# Nanobody binding to an Eikenella transposase

The target is an Eikenella transposase, possibly a single domain of it: MIDSDKELIHNQKLLQTISGVGKTTAAWLLSVLVDIDKFENSKKLISYLGLSPVIKDSGTSVRQAKISKMGDKKVRKALYYPARAACLRSKLWRPWFEQKIKQGKHPKQVYILMMCKIVKYAYAVIKTGQPFDENRHKPA

The starting nanobody, numbered sequentially rather than by an antibody scheme: QVQLVESGGGLVQAGGSLRLSCAASGFTIDVGRLAWYRQAPGKEREWVAAINLGTGGTKYADSVKGRFTISRDNAKNTVYLQMNSLKPEDTAVYYCYVYLGDNYWGQGTQVTVSA

Backbone model:
Amino acid sequence: MIDSDKELIHNQKLLQTISGVGKTTAAWLLSVLVDIDKFENSKKLISYLGLSPVIKDSGTSVRQAKISKMGDKKVRKALYYPARAACLRSKLWRPWFEQKIKQGKHPKQVYILMMCKIVKYAYAVIKTGQPFDENRHKPA
Amino acid sequence: QVQLVESGGGLVQAGGSLRLSCAASGFTIDVGRLAWYRQAPGKEREWVAAINLGTGGTKYADSVKGRFTISRDNAKNTVYLQMNSLKPEDTAVYYCYVYLGDNYWGQGTQVTVSA
């Protein structure tokens, strides 16, 4: 087996440990993360993808000049609906989603936050070589 | 805790070789991903090479493929960058980097390649 094939299989397995990330989303993430070393941290990767992790009142927190100019359709196709499905159907993320709604966040803002979380956790599992663990990755 | 210390930089003639060392402390180099970056004066820091410490897999930037080799010695908790066939454009400060939930950078070691 070629060493690159072993790394791809390993990384795809790691990505799928993230709750809400299925085979298709993991494959897309893997294609983006082939260049993971070009990004010094997950914030730079998120910025490169044209996502904004900052939430503001009134649902204007997604500043997507890069998304709309850098192929926002591809990023949206790859992550938005998997993120929405994770928010609505994942046993781990549904309670988090509902809490954000109770706090007054607009659902679309929360889906974009979930897109950022997926990218952040994808970056972490690839960089650390450790599977996703909700306790290890939980906010304080 | 987590600390990375680079060494092995210096002045070398074009065509020469250097081996950089990244001594790690506060964690064991048997999981994670360690990378070398470099920064020439007035330029942005750029990635050079990486090693997956769990699988042993390596990757290189196109500009250094075939000339640089990243390796490790787990007994010494140290990662190496062997740089062969050096060119003046390889002149830069070289940094060792690891992500372990937070970003850890070494202080850098200067490599200067004279024509």
């Amino acid at each position: 087996m070629i060493d690159s094939d072993k790394e791809l299989i390993h990384n795809q397995k790691l990505l799928q440990t993230i709750s809400g990330v299925g085979k298709t989303t993991a494959a897309w993430l893997l294609s983006v993360l082939v260049d993971i070393d070009k990004f010094e941290n997950s914030k730079k990767l998120i910025s490169y993808l044209g996502l904004s992790p900052v939430i503001k009142d009134s649902g204007t927190s997604v500043r997507q000049a890069k998304i709309s100019k850098m192929g926002d359709k591809k990023v949206r196709k790859a992550l938005y609906y998997p993120a929405r499905a994770a928010c609505l159907r994942s046993k781990l993320w549904r309670p988090w989603f509902e809490q954000k709604i109770k706090q007054g966040k607009h659902p679309k803002q929360v889906y974009i936050l979930m897109m950022c979380k997926i990218v952040k956790y994808a970056y972490a599992v690839i960089k650390t070589g450790q599977p996703f663990d909700e306790n290890r990755h939980k906010p304080a | 805790q987590v600390q990375l210390v680079e060494s092995g930089g210096g002045l070398v003639q074009a065509g020469g070789s250097l081996r950089l060392s990244c001594a790690a402390s506060g964690f064991t180099i048997d999981v994670g991903r360690l990378a070398w970056y470099r920064q020439a004066p007035g330029k942005e820091r750029e990635w050079v090479a990486a090693i997956n410490l769990g699988t042993g897999g390596t990757k290189y930037a196109d500009s250094v493929k075939g000339r640089f080799t990243i390796s490790r010695d787990n007994a010494k908790n140290t990662v190496y960058l062997q740089m062969n066939s050096l060119k003046p454009e390889d002149t830069a400060v070289y940094y060792c980097y690891v992500y372990l939930g937070d970003n850890y950078w070494g202080q850098g070691t200067q490599v200067t390649v004279s024509a």

All structures and outcomes here are computed predictions, untested by experiment.

## The CDR loops around target Glu7 and Thr128

The first candidate changes Thr55 to Val in CDR2, which is predicted to improve binding. Threonine only grazes target Glu7, whereas valine packs against Glu7 and His10. Replacing a hydroxyl with a methyl probably suits the nonpolar parts of these helical side chains. This candidate becomes the running best.

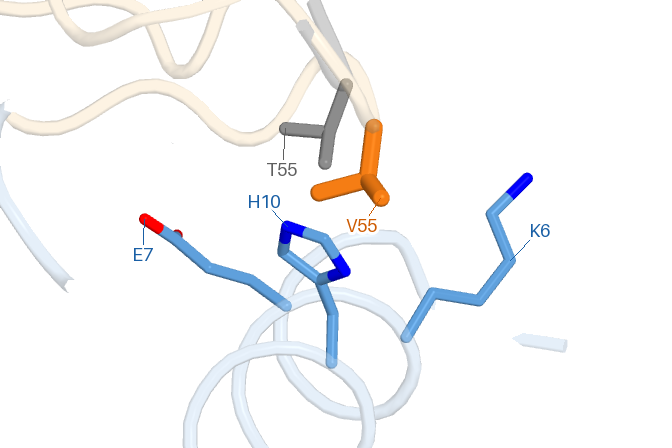
Thr55 to Val beside target Lys6, Glu7 and His10, with the old side chain gray, the new one orange and the target blue. Here and below, any dashes link polar atoms that lie close in one sampled model; the text follows the consensus of the predictions, so the two can differ.

After Val31 to Thr in CDR1 and Tyr97 to Phe in CDR3, predicted affinity is higher. Position 31 trades packing on target Gln130 for light contact with Thr128 through Gln130, while position 97 still brushes the same residues. New packing by the binder's Arg33, Ala50 and Tyr99 may explain the gain. Both edits carry forward.

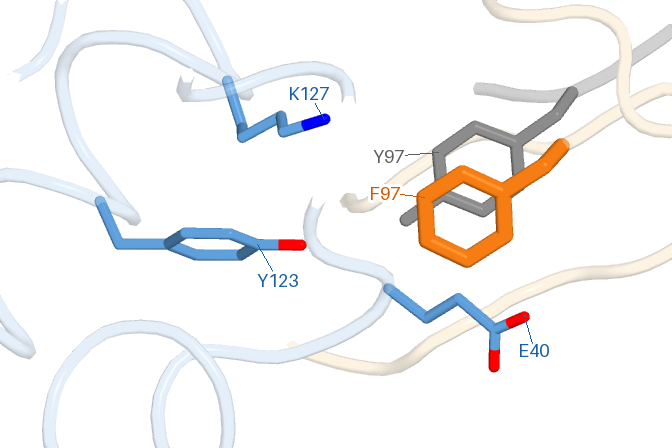
Tyr97 to Phe beside target Glu40, Tyr123 and Lys127.

Thr31 to Tyr with Arg33 to Tyr brings a large predicted loss in complex formation, and no reliable pose emerges. In the running best, Arg33 forms salt bridges with target Glu7 and Asp37. Neutral tyrosine cannot replace these, although bulk at 31 may also matter.

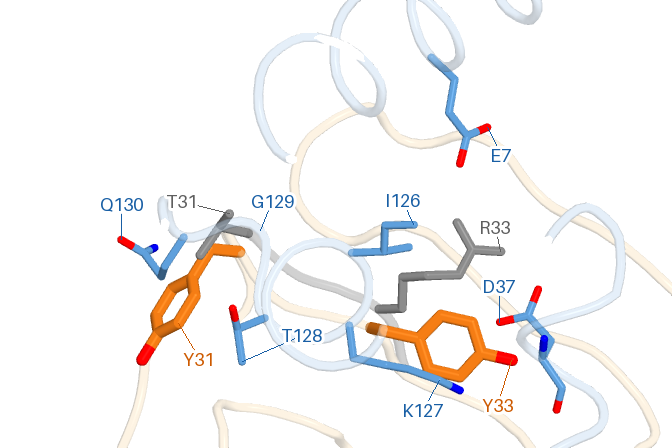
Arg33 to Tyr and Thr31 to Tyr, overlaid on the earlier pose near target Glu7, Asp37 and Thr128.

Asn52 to Tyr in CDR2 with Gly101 to Tyr in CDR3 is predicted to weaken binding. Tyr52 gives up a hydrogen bond to target Glu7 for bonds to His10 and Asn11, and Tyr101 packs on target Thr128, Arg136 and His137. A broader interface is not necessarily a better one.

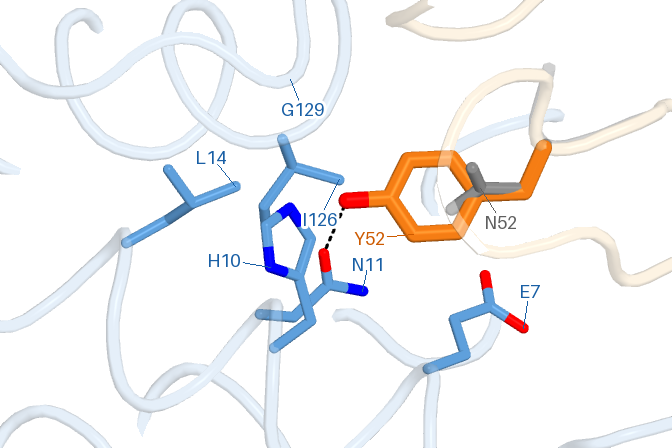
Asn52 to Tyr beside target Glu7, His10 and Asn11.

After Gly32 to Asp in CDR1 and Gly57 to Glu in CDR2, predicted affinity is far lower. Position 32 loses its backbone hydrogen bond to target Thr128. Glu57 hydrogen-bonds to target Ser4 but sits near the negative Asp3 and Glu7, so repulsion is a plausible cause.

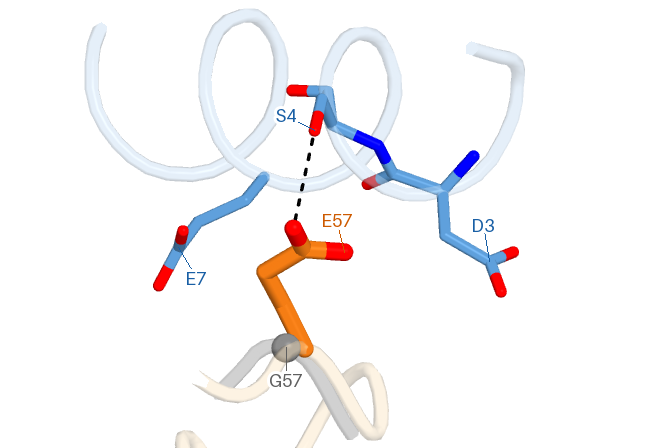
Gly57 to Glu beside target Asp3, Ser4 and Glu7.

Asn52 to Thr with Lys59 to Gln, both in CDR2, gives a predicted loss in complex formation. Thr52 preserves the contacts with target Glu7, but Gln59 drops the hydrogen bond to target Val34's backbone. Some packing elsewhere also disappears, leaving the cause uncertain.

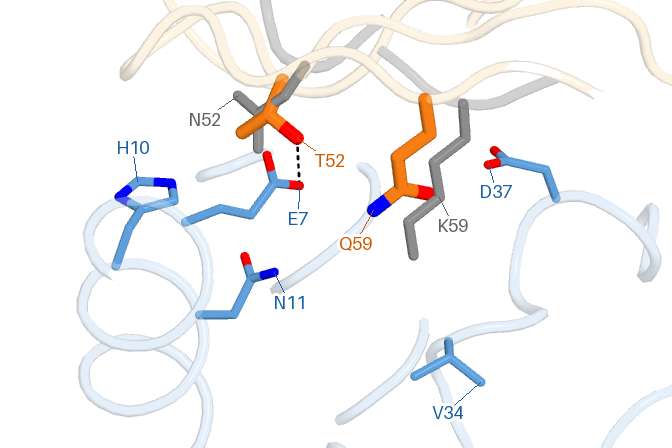
Asn52 to Thr and Lys59 to Gln near target Glu7, Val34 and Asp37.

## CDR3, CDR2 and the target's helices and loops

Tyr99 to Val in CDR3 has essentially no predicted effect on binding. The ring lies against target Tyr123, Ala124, Lys127 and Thr128, while valine reaches only Lys127. A new hydrogen bond from binder Asn103 to target Glu40's backbone may compensate. The running best keeps tyrosine.

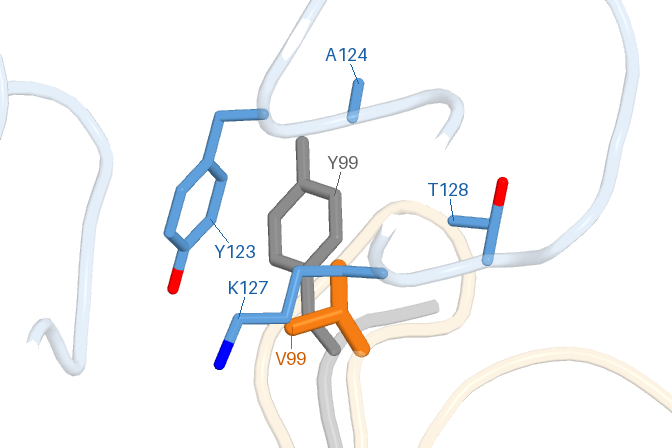
Tyr99 to Val beside target Tyr123, Ala124, Lys127 and Thr128.

After Gly57 to Ala and, in CDR3, Leu100 to Trp, predicted affinity is higher. Alanine packs on target Asp3 and Glu7 without adding charge. Tryptophan's broad ring covers target Thr128 and Gln130, where leucine only skims Thr128. Binder Thr31 also gains hydrogen bonds to Gln130 and the Thr128 backbone. The edits share the credit and enter the running best.

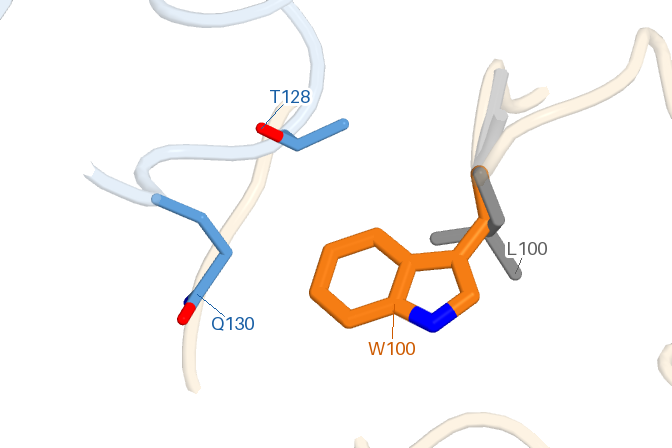
Leu100 to Trp beside target Thr128 and Gln130.

Ala50 to Val in CDR2 with Phe97 to Leu produces a large predicted loss in complex formation. Val50 presses on target Asp37, Leu97 makes no lasting target contact, and binder residues 31, 33 and 52 each lose an interaction. Crowding at 50 or removal of the ring at 97 could be shifting the fit.

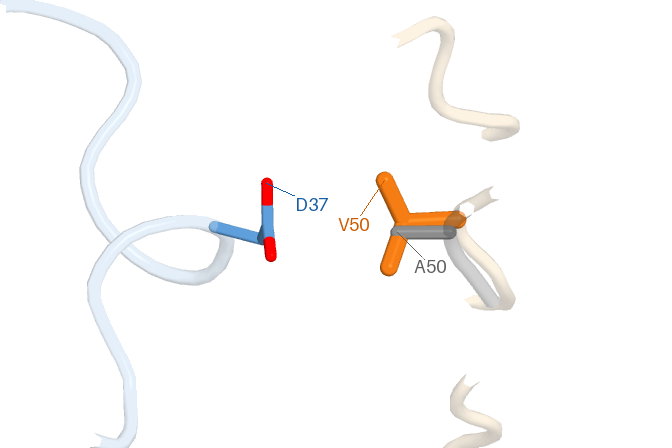
Ala50 to Val beside target Asp37.

Lys59 to Ser leaves predicted binding about the same and is not retained. Serine merely grazes target Asp37 and lacks lysine's hydrogen bond to Val34. That bond therefore seems dispensable, and its loss alone is unlikely to explain the earlier Gln59 candidate.

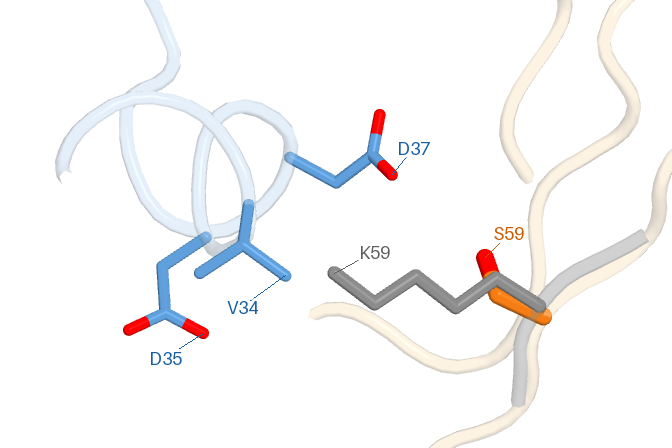
Lys59 to Ser beside target Val34, Asp35 and Asp37.

After Thr31 to Ile and Ala50 to Glu, predicted affinity is far lower, and the pose is unresolved. Isoleucine lacks threonine's hydrogen-bonding hydroxyl, but the similar valine is accommodated in the starting design. The stronger suspect is Glu50, which would place negative charge beside target Asp37.

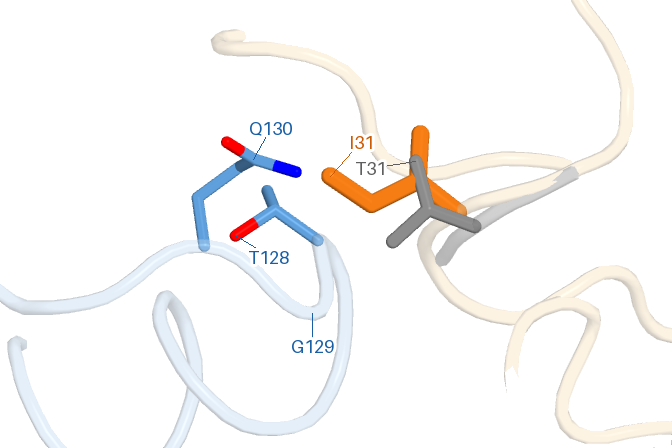
Thr31 to Ile, overlaid on the earlier pose near target Thr128, Gly129 and Gln130.

## The target loops at Glu40 and Gln130

Phe97 to Tyr with Asn103 to Gln in CDR3 makes no appreciable difference to predicted complex formation. Tyr97 gains a hydrogen bond to target Glu40's backbone just as position 103 loses one, so the changes may cancel. Neither is kept.

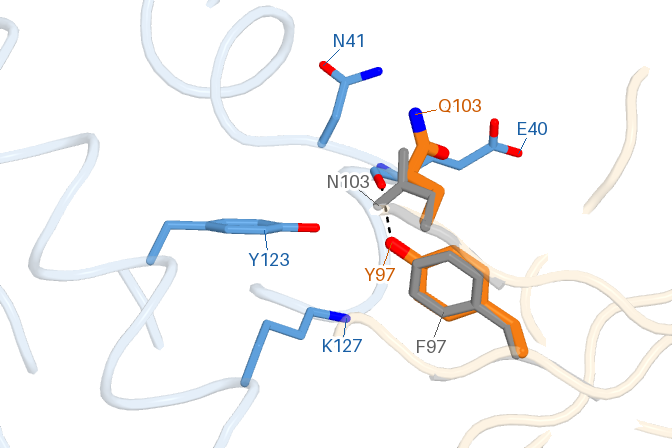
Phe97 to Tyr and Asn103 to Gln near target Glu40, Asn41 and Lys127.

Gly32 to Gln with Tyr99 to Glu has little predicted effect on binding, and the running best stands. Glu99 still packs on target Tyr123 and Lys127. Gln32, like Asp32 earlier, loses the backbone bond to target Thr128, which suggests that the earlier penalty owes more to added negative charge than to this bond.

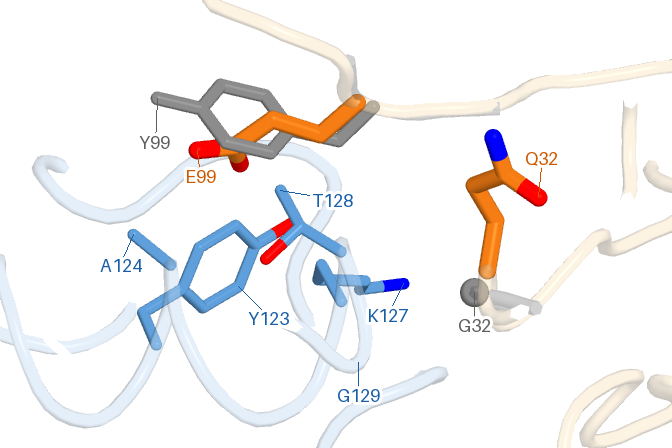
Tyr99 to Glu and Gly32 to Gln near target Tyr123, Lys127 and Thr128.

After Thr31 to His and Asn103 to Arg, predicted affinity is about the same, and neither edit is adopted. His31 keeps a hydrogen bond to target Gln130 but not to Thr128. Arg103 forms a salt bridge with target Glu40 while framework Arg45 loses its own, apparently an exchange with no net benefit.

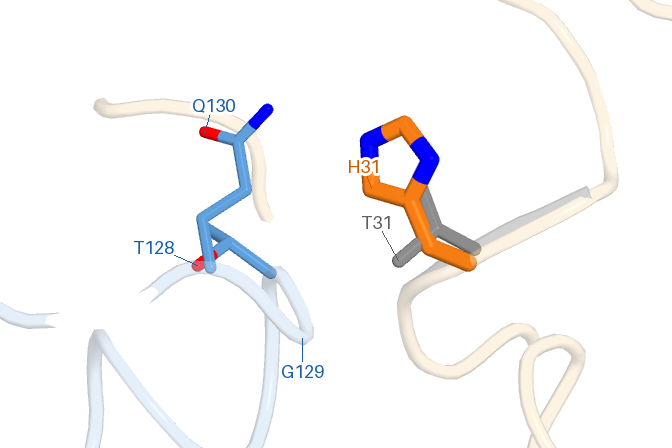
Thr31 to His beside target Thr128, Gly129 and Gln130.

## The surface around target Asp37

Arg33 to Tyr with Ala50 to Gln brings a large predicted loss in complex formation, with no dependable pose. Tyrosine again removes the charge that pairs with target Glu7 and Asp37, and glutamine may crowd the spot where alanine just reaches Asp37.

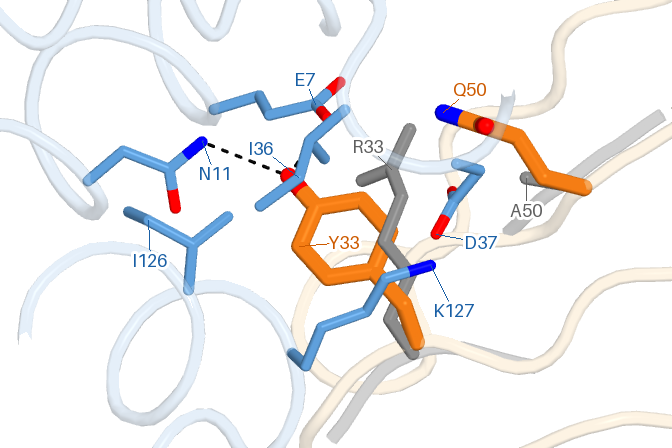
Arg33 to Tyr and Ala50 to Gln near target Glu7, Asp37 and Lys127.

Arg33 to His with Val55 to Lys is predicted to weaken binding greatly, again without a settled pose. Histidine is shorter than arginine and mostly neutral, so it probably cannot span target Glu7 and Asp37. Lys55 may also disturb valine's packing site on target Glu7 and His10.

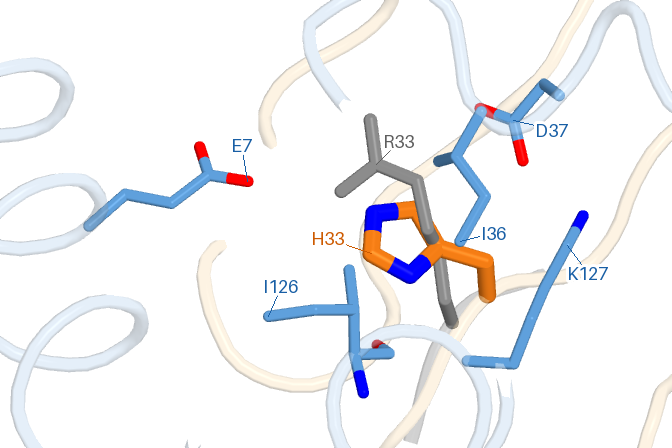
Arg33 to His beside target Glu7, Asp37 and Lys127.

After Arg33 to Met and Lys59 to Arg, predicted affinity is lower. Met33 retains the packing on target Asp37 and Lys127 and the backbone bond to Lys127, while Arg59 takes over the salt bridges to Glu7 and Asp37. This handover may be why the pose survives, though it falls short of the running best.

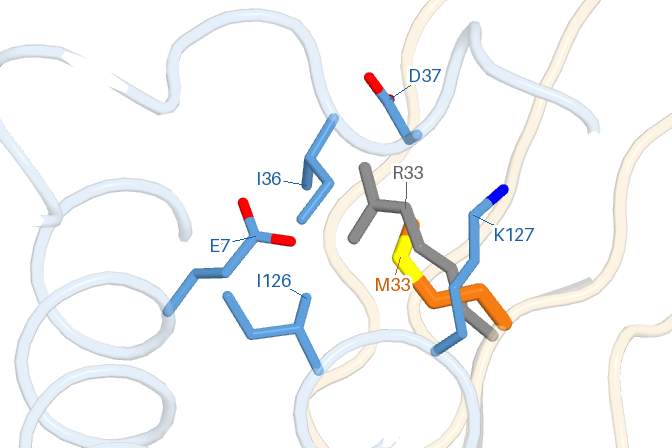
Arg33 to Met beside target Glu7, Asp37 and Lys127.

Ala35 to Asp, at the end of CDR1, causes a large predicted loss in complex formation and leaves no credible pose. Alanine lightly touches target Asp37, so aspartate probably brings like charges together in a confined space. Here the penalty belongs to a single edit.

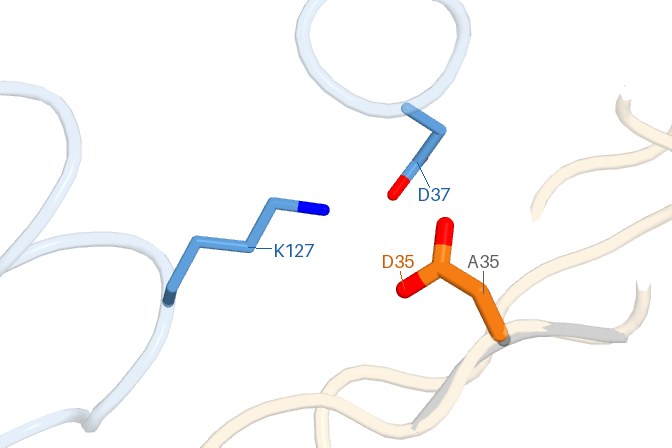
Ala35 to Asp, overlaid on the earlier pose near target Asp37 and Lys127.

## What the target wants from a binder

The best design overall carries Val31 to Thr, Thr55 to Val, Gly57 to Ala, Tyr97 to Phe and Leu100 to Trp. It is predicted to bind far better than the start, with a confidently modelled interface.

Its sequence is: QVQLVESGGGLVQAGGSLRLSCAASGFTIDTGRLAWYRQAPGKEREWVAAINLGVGATKYADSVKGRFTISRDNAKNTVYLQMNSLKPEDTAVYYCFVYWGDNYWGQGTQVTVSA

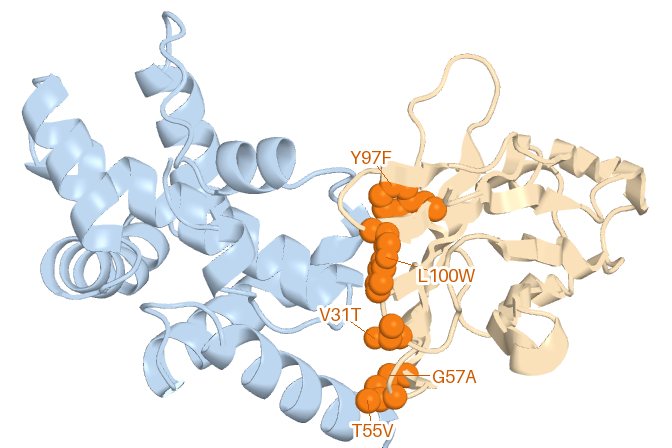
The final complex, with the target pale blue, the binder pale orange and side chains that differ from the start as orange spheres.

The predictions favor arginine at binder position 33, bridging target Glu7 and Asp37 while its backbone pairs with Lys127. Every candidate replacing it fares worse, although each carries another edit. Framework Tyr37 and Trp47 also meet target Asp37, and framework Arg45 and Trp105 meet Glu40.

Around this core, the predictions favor compact, uncharged side chains on the target's first helix: Asn52, Val55 and Ala57. Near target Thr128 and Gln130, they favor a hydrogen-bonding residue at 31 together with tryptophan at 100. An aromatic ring at 97 appears preferable, while 59, 99 and 103 tolerate some variation.

Above all, the predictions argue against negative charge at 35, and probably at 50 and 57, which face acidic target residues. Alanine is the safest choice at all of these positions.